# Designing a minibinder for a phage tail tube protein

The target is a phage tail tube protein from Erysipelotrichaceae, or possibly one domain of it. The binding site spans several strands and their neighboring loops, where hydrophobic side chains lie among lysines.

Target sequence: MGKIKRSLLKTFLNTDPGKGEGHEVWSLINKGVTSQNYQYNPETTTETYIGDDSASTSVDSYKVSVQTPMTAIQGEPVYDYIDGLRKKRAVGADCETQVLIVNAYDKQAGGAFSAELNQATIQITEFGGDGGKPITLQFTIALNGDPTLGTAKIEANGKVTFTKTVVGG

Starting minibinder, 66 residues long: SEFSEDEIDYLVGLAYLYALDRGEDPSDISEEELYEVLKNIEGYPEEEARELAKEVVAILRRRRQQ

This is the structural model for those sequences.
Amino acid sequence: MGKIKRSLLKTFLNTDPGKGEGHEVWSLINKGVTSQNYQYNPETTTETYIGDDSASTSVDSYKVSVQTPMTAIQGEPVYDYIDGLRKKRAVGADCETQVLIVNAYDKQAGGAFSAELNQATIQITEFGGDGGKPITLQFTIALNGDPTLGTAKIEANGKVTFTKTVVGG
Amino acid sequence: SEFSEDEIDYLVGLAYLYALDRGEDPSDISEEELYEVLKNIEGYPEEEARELAKEVVAILRRRRQQ
């Protein structure tokens, strides 16, 4: 089959930020989340040059945001982390963490997967929901700056290790 | 094992993720289930899929210390 299953796009959140590089606690965003989309929001410039009959469009930058509607499940590491920020009404640096995107469909050397490490800001948007339904905690993840490209290896015990790709200079 | 460490490590990671998708403990994945994934999705020959499924399941059930 040539189609890539959605389940092979894995998003890990560092649920213990501030411990330094290599000390992240990678927690999978999955339980309670039935839909999550990376919105790249391109910024473009479109021009028609005086010698051309058709316009040209260029992409200048991306503003990446990730909408995460999450059912509240007490004891789940991602929920507990975000709920802790909500209770404190955390601001500034207290909302900063990392997101590791693991492309589990993209095999790499050393038994690893293609991965992208992002600096991130958590933005809590809603908490509650309709009567008679489970509580939801909705948050948006803003991905700051450019990603660090690399690989992620997942050990039998569930440990996730990110290795940065060194760009030859 | 006749398979490279890299291939085994990749398949261990893949099996772990398949179990997480089902909301199950990775140590509970059956050899038959993993065999079917290896044969039908990853395209391994039947004999290799059987051997790999046994080895990967055993690794997941022992779970690495640390």

The binder meets this site mainly with its first helix. Its Tyr10, Tyr16, Leu17 and Leu20 rest on a surface that includes the target's Phe113, Ile154 and Leu28, while its Glu7, Asp9 and Asp21 form salt bridges with the target's Lys107, Lys153 and Lys10, respectively.

All structures and binding outcomes here are computed, not measured. Each variant is made from, and compared with, the best design so far, called the parent.

1. The first changes are Y10F and R64H, and predicted binding holds about level. Binder Phe10 keeps the tyrosine's contacts with target Lys107 and Phe113 but loses Gly111. In helix 3, His64 grazes target Ala156, where the arginine had no steady partner. The binder also shifts: its Asp6 leaves target Gly110 and its Asp9 loses the salt bridge, while its Leu20 gains target Phe12 and Gly158 and its Pro26 reaches Ala156. These gains and losses may cancel. The starting design remains the parent.

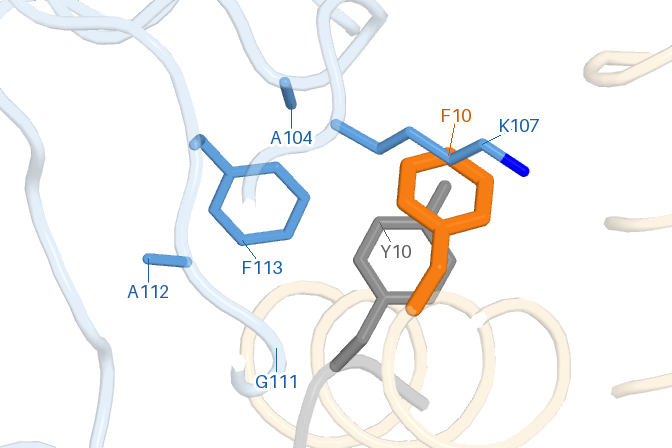
Y10F beside target Lys107, Gly111 and Phe113, with the old side chain in gray, the new one in orange and target residues in blue. Throughout, dashed lines are the polar contacts of just the one model drawn; the description keeps to bonds found in a majority of the models.

2. Y10I and L17T are predicted to weaken binding. In the parent, Tyr10 lies against target Lys107, Gly111 and Phe113, and Leu17 against target Lys10 and Ile154. The variant has no reliable placement, so its contacts are unknown. Both replacements are smaller and may leave helix 1 less snugly fitted. Neither is kept.

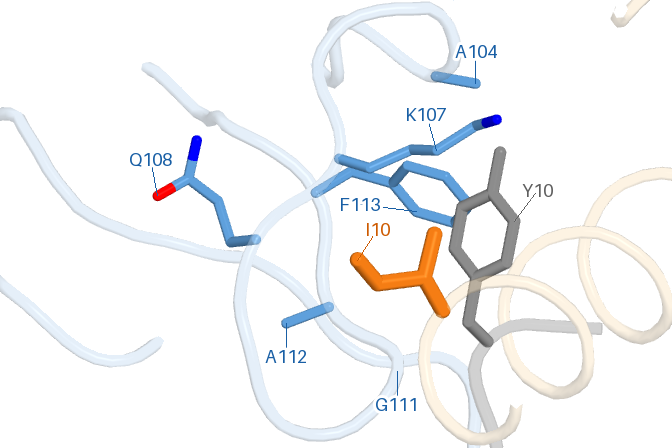
Y10I with target Lys107, Gly111 and Phe113.

3. With D6K and D9N, predicted binding deteriorates relative to the parent. Near the start of helix 1, binder Asp6 hydrogen bonds to the backbone of target Gly110, and Asp9 pairs with target Lys153. The new complex is too uncertain to read, but losing two negative charges and adding a positive one plausibly suits this lysine-rich site poorly. Both aspartates stay.

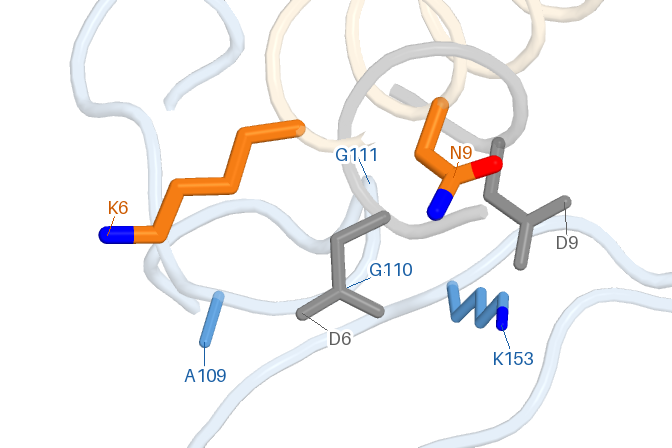
D6K and D9N near target Gly110, Gly111 and Lys153.

4. The expected effect of L14W and L20R is weaker binding. The parent's Leu14 only brushes target Ala104 and Phe113, while its Leu20 rests on target Leu28. No dependable arrangement emerges for the variant. Tryptophan may be too bulky, or arginine unwelcome near the target's lysines, but the pair cannot separate these possibilities. The parent stands.

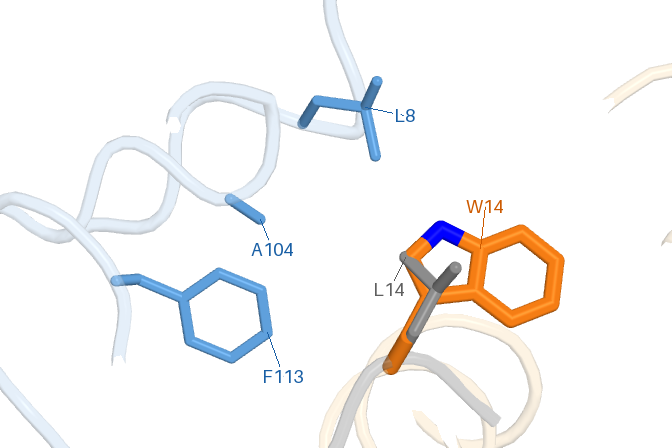
L14W, with the variant overlaid on the parent's pose, near target Leu8, Ala104 and Phe113.

5. Next come Y16W and I41D, and predicted binding improves. Binder Trp16 covers the same target residues as the tyrosine, Ile154, Ala156, Asn157 and Gly158, and adds hydrogen bonds to the backbone of Glu155 and Ala156. In helix 2, Ile41 hardly reached target Lys5, whereas Asp41 sits against it and forms a salt bridge. Binder Leu20 also gains target Phe12, and the backbone of binder Asp21 bonds to target Asn30. Either the larger ring or the complementary charge could be responsible. This variant becomes the parent.

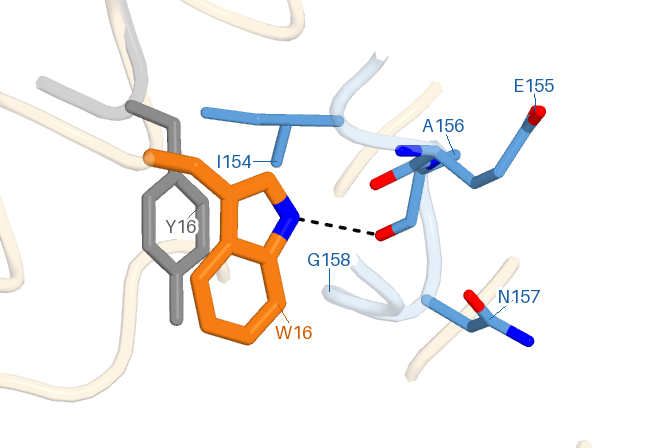
Y16W against the target stretch from Ile154 to Gly158.

6. G13M and L60F greatly weaken predicted binding. Binder Gly13 lies just within reach of target Phe113 and Ile154, and Leu60, in helix 3, skims target Ala156. The variant cannot be placed with confidence. A glycine facing the target may let the helix approach closely, leaving no room for methionine, although the larger residue at 60 could also contribute. Both changes are dropped.

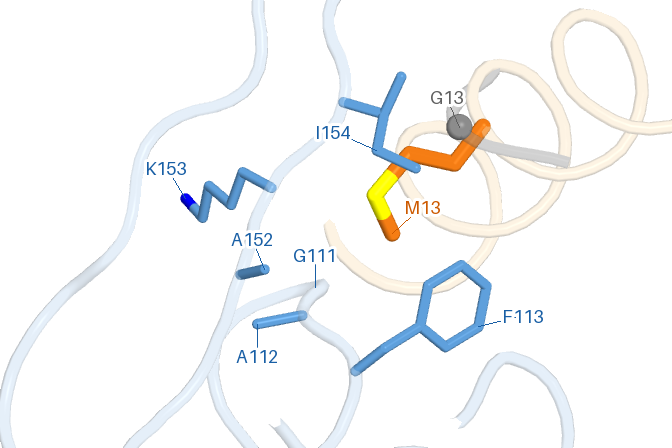
G13M among target Phe113, Lys153 and Ile154.

7. With E5K and Y10H, predicted binding improves over the parent. Binder His10 retains the tyrosine's contacts with target Lys107, Gly111 and Phe113, adds Ala112, and hydrogen bonds to the backbone of Gln108 and Ala112. A compact ring that can donate and accept hydrogen bonds seems well suited to this turn. Binder Glu5 had no steady contact, and the lysine replacing it sits near target Lys153, a presumably unfavorable meeting of like charges. Elsewhere, binder Glu42 gains a salt bridge to target Lys107, and binder Leu17 loses contact with Phe113. The contacts point toward histidine without isolating its effect, and both changes carry forward.

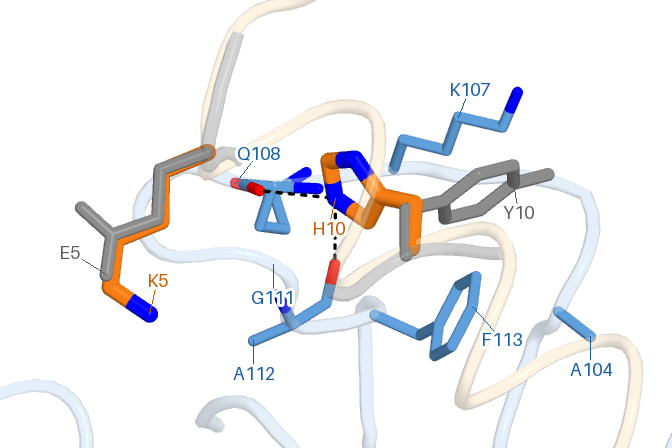
Y10H and E5K, with target Lys107, Gln108, Ala112 and Phe113.

8. The likely result of E42K and R63I is weaker computed binding. Reversing the charge at binder position 42 removes the salt bridge to target Lys107. In helix 3, Ile63 keeps the arginine's contact with target Ala156 and adds Asn157. Meanwhile, binder Trp16 loses its bond to target Glu155, and binder Leu20 leaves target Phe12. The extra packing apparently cannot offset these losses, and the parent is retained.

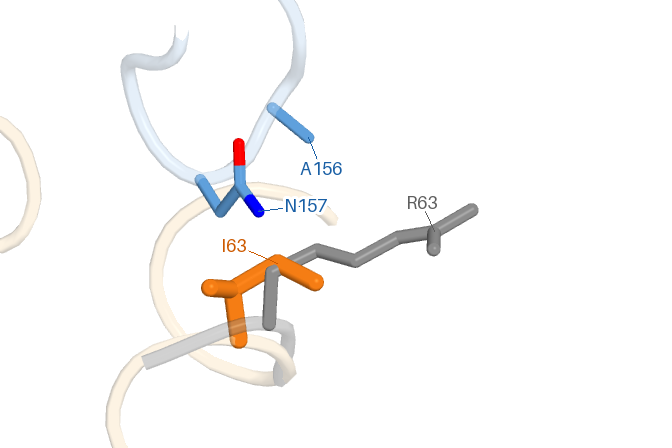
R63I next to target Ala156 and Asn157.

9. For R22N and R63A, the prediction is that binding stays about the same. Binder residue 22 only grazes target Lys31, whether arginine or asparagine, and Ala63 touches target Ala156 as Arg63 did. Binder Asp41 loses its packing against target Lys5. Neither long side chain seems essential, but with no clear gain, the changes are set aside.

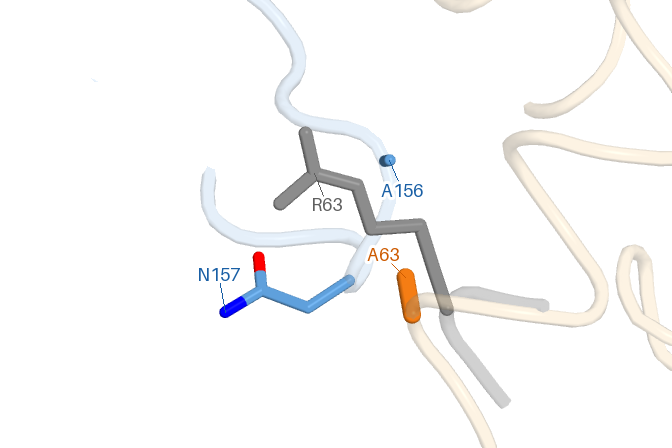
R63A next to target Ala156 and Asn157.

10. L14Y and D21A weaken binding in the model. Binder Leu14 now rests on target Phe113; Tyr14 keeps that contact, reaches Ala104 and Lys107, and hydrogen bonds to the Ala104 backbone. Binder Ala21 preserves the backbone bond to target Asn30 but cannot form the salt bridge to Lys10, and binder Asp41 no longer packs against target Lys5. Losing the charge pair may outweigh everything the tyrosine adds. Neither change is kept.

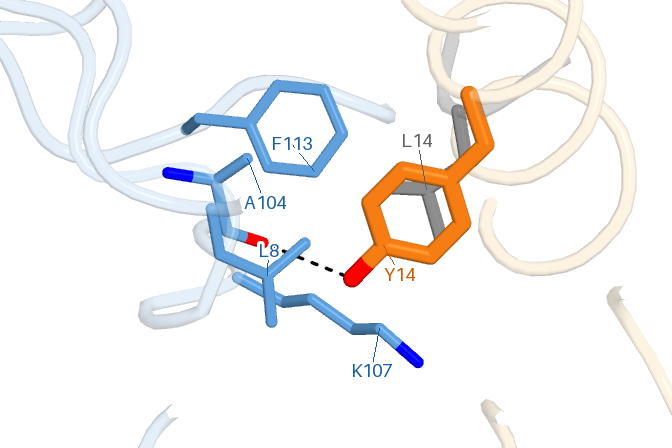
L14Y with target Ala104, Lys107 and Phe113.

11. With D6Q and L17R, predicted binding falls far below the parent's. Binder Asp6 normally bonds to the backbone of target Gly110, and Leu17 nestles among target Lys10, Phe12 and Ile154. The variant has no trustworthy pose. Arginine would bring a positive charge into a largely hydrophobic spot beside a lysine, a probable cost to which losing Asp6 may add. The parent stays.

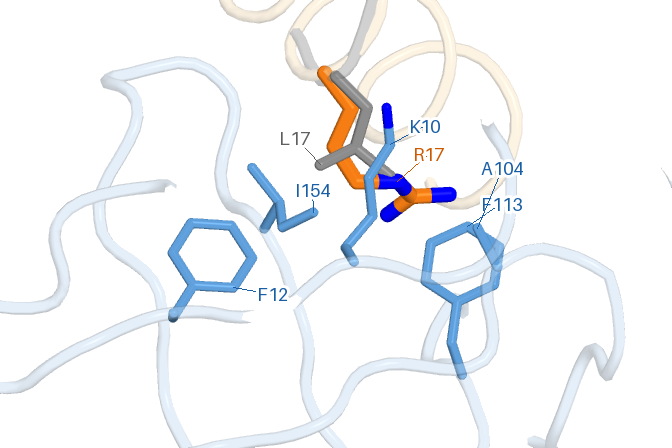
L17R, with the variant overlaid on the parent's pose, among target Lys10, Phe12 and Ile154.

12. The expected effect of L14F and L17V is much weaker binding. The parent's two leucines cover target Phe113, Lys10, Phe12 and Ile154, and where their replacements would sit is uncertain. Both new residues are hydrophobic, which suggests that shape matters too: phenylalanine is bulkier, while valine is shorter and less comfortable in a helix. The leucines remain.

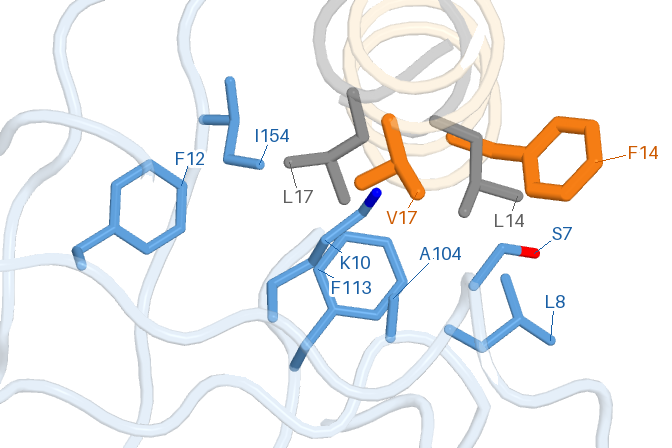
L14F and L17V near target Lys10, Phe12, Phe113 and Ile154.

13. Here the changes are V37Y and R63A, and predicted binding improves. Binder position 37, in helix 2, has no lasting target contact as valine or tyrosine, and position 63 touches target Ala156 either way. The contacts do not explain the gain. R63A made little difference alongside R22N, which hints at an indirect role for Tyr37 but does not establish one. Both changes enter the parent.

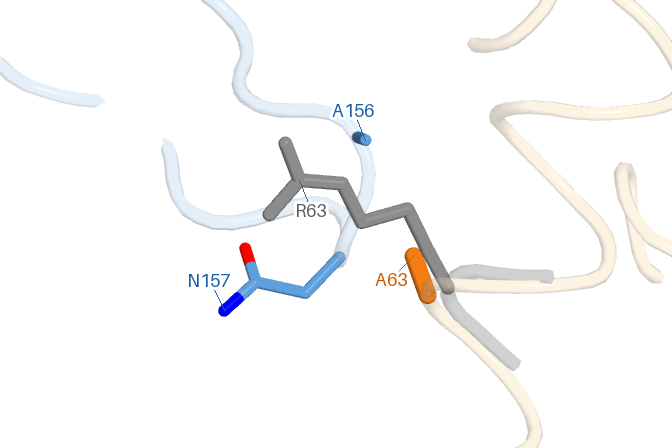
R63A beside target Ala156 and Asn157.

14. L20Q is predicted to strengthen binding. In the parent, Leu20 only brushes target Leu28 and Asn30. Gln20 settles against Leu28, and its backbone hydrogen bonds to Asn30. The effects spread: binder Trp16 gains target Phe12 but gives up its packing on Ala156 and its bonds to Glu155 and Ala156, while binder Leu60 and Ala63 gain target Ala156 and Asn157, respectively. This single change earns the credit, perhaps because glutamine suits a partly polar edge and lets the helices reseat. It carries forward.

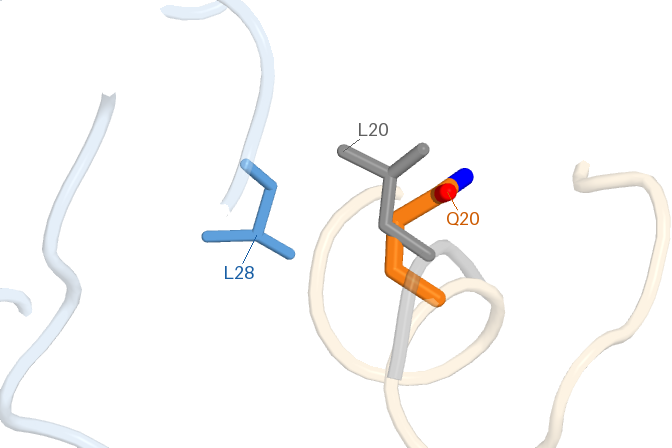
L20Q against target Leu28.

15. With L14E and L17E, predicted binding deteriorates sharply. The parent's Leu14 contacts target Phe113, and its Leu17 contacts target Lys10 and Ile154. The variant finds no convincing position on the target. Despite the nearby lysines, burying carboxylates against hydrophobic side chains is probably too costly. Both changes are discarded.

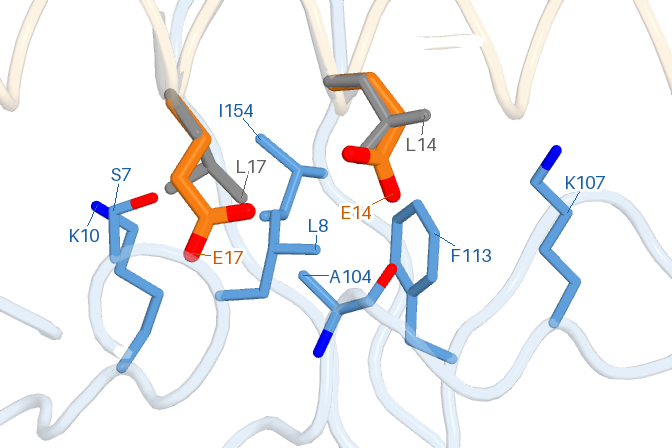
L14E and L17E, with the variant overlaid on the parent's pose, near target Lys10, Phe113 and Ile154.

16. The expected effect of D21Y is weaker binding. Binder Asp21 forms a salt bridge with target Lys10, whereas Tyr21 merely skims target Asn30. As a lone change, this shows that the model prefers aspartate here, and together with the D21A variant it suggests that the charge pair is the reason. Asp21 stays.

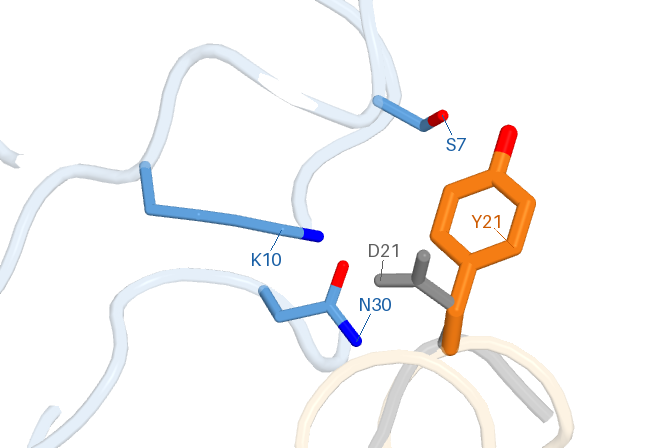
D21Y near target Ser7, Lys10 and Asn30.

The best design overall is variant 14, which carries E5K, Y10H, Y16W, L20Q, V37Y, I41D and R63A. It is predicted to bind far better than the starting design, and its interface is modeled with confidence.

Final sequence: SEFSKDEIDHLVGLAWLYAQDRGEDPSDISEEELYEYLKNDEGYPEEEARELAKEVVAILRRARQQ

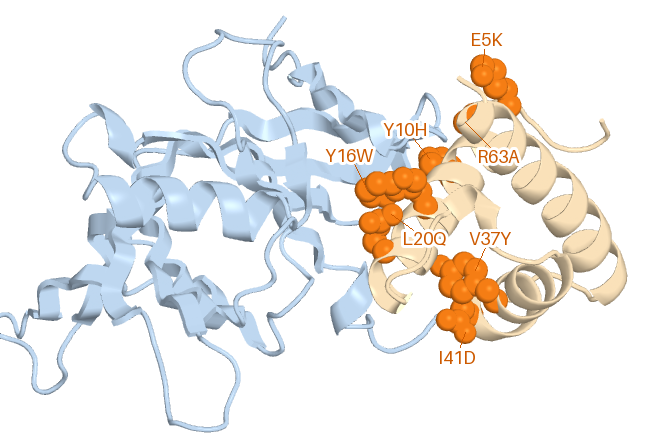
The final complex, with the target in pale blue, the binder in pale orange and side chains that differ from the start as orange spheres.

For this target, the predictions favor a binder whose first helix has a closely fitted hydrophobic center: Leu14 on target Phe113, Leu17 on target Lys10 and Ile154, and Trp16 on target Phe12, Ile154 and Gly158, with Gly13 probably leaving room for a close approach. On either side they favor polar residues that also pack, namely His10, which bonds to the backbone of target Gln108 and Ala112, and Gln20, against target Leu28. Helix 3 adds contact with target Ala156 through Leu60 and Ala63.

Around this center, the predictions favor acidic side chains. Binder Asp9, Asp21, Asp41 and Glu42 pair with target Lys153, Lys10, Lys5 and Lys107, respectively, and binder Asp6 holds the backbone of target Gly110. They disfavor removing those acids, adding bulk at binder positions 13 and 14, and putting charged or shorter residues in place of the central leucines. Most of these lessons come from paired changes, so the preferences for Gln20 and Asp21 have the most direct support.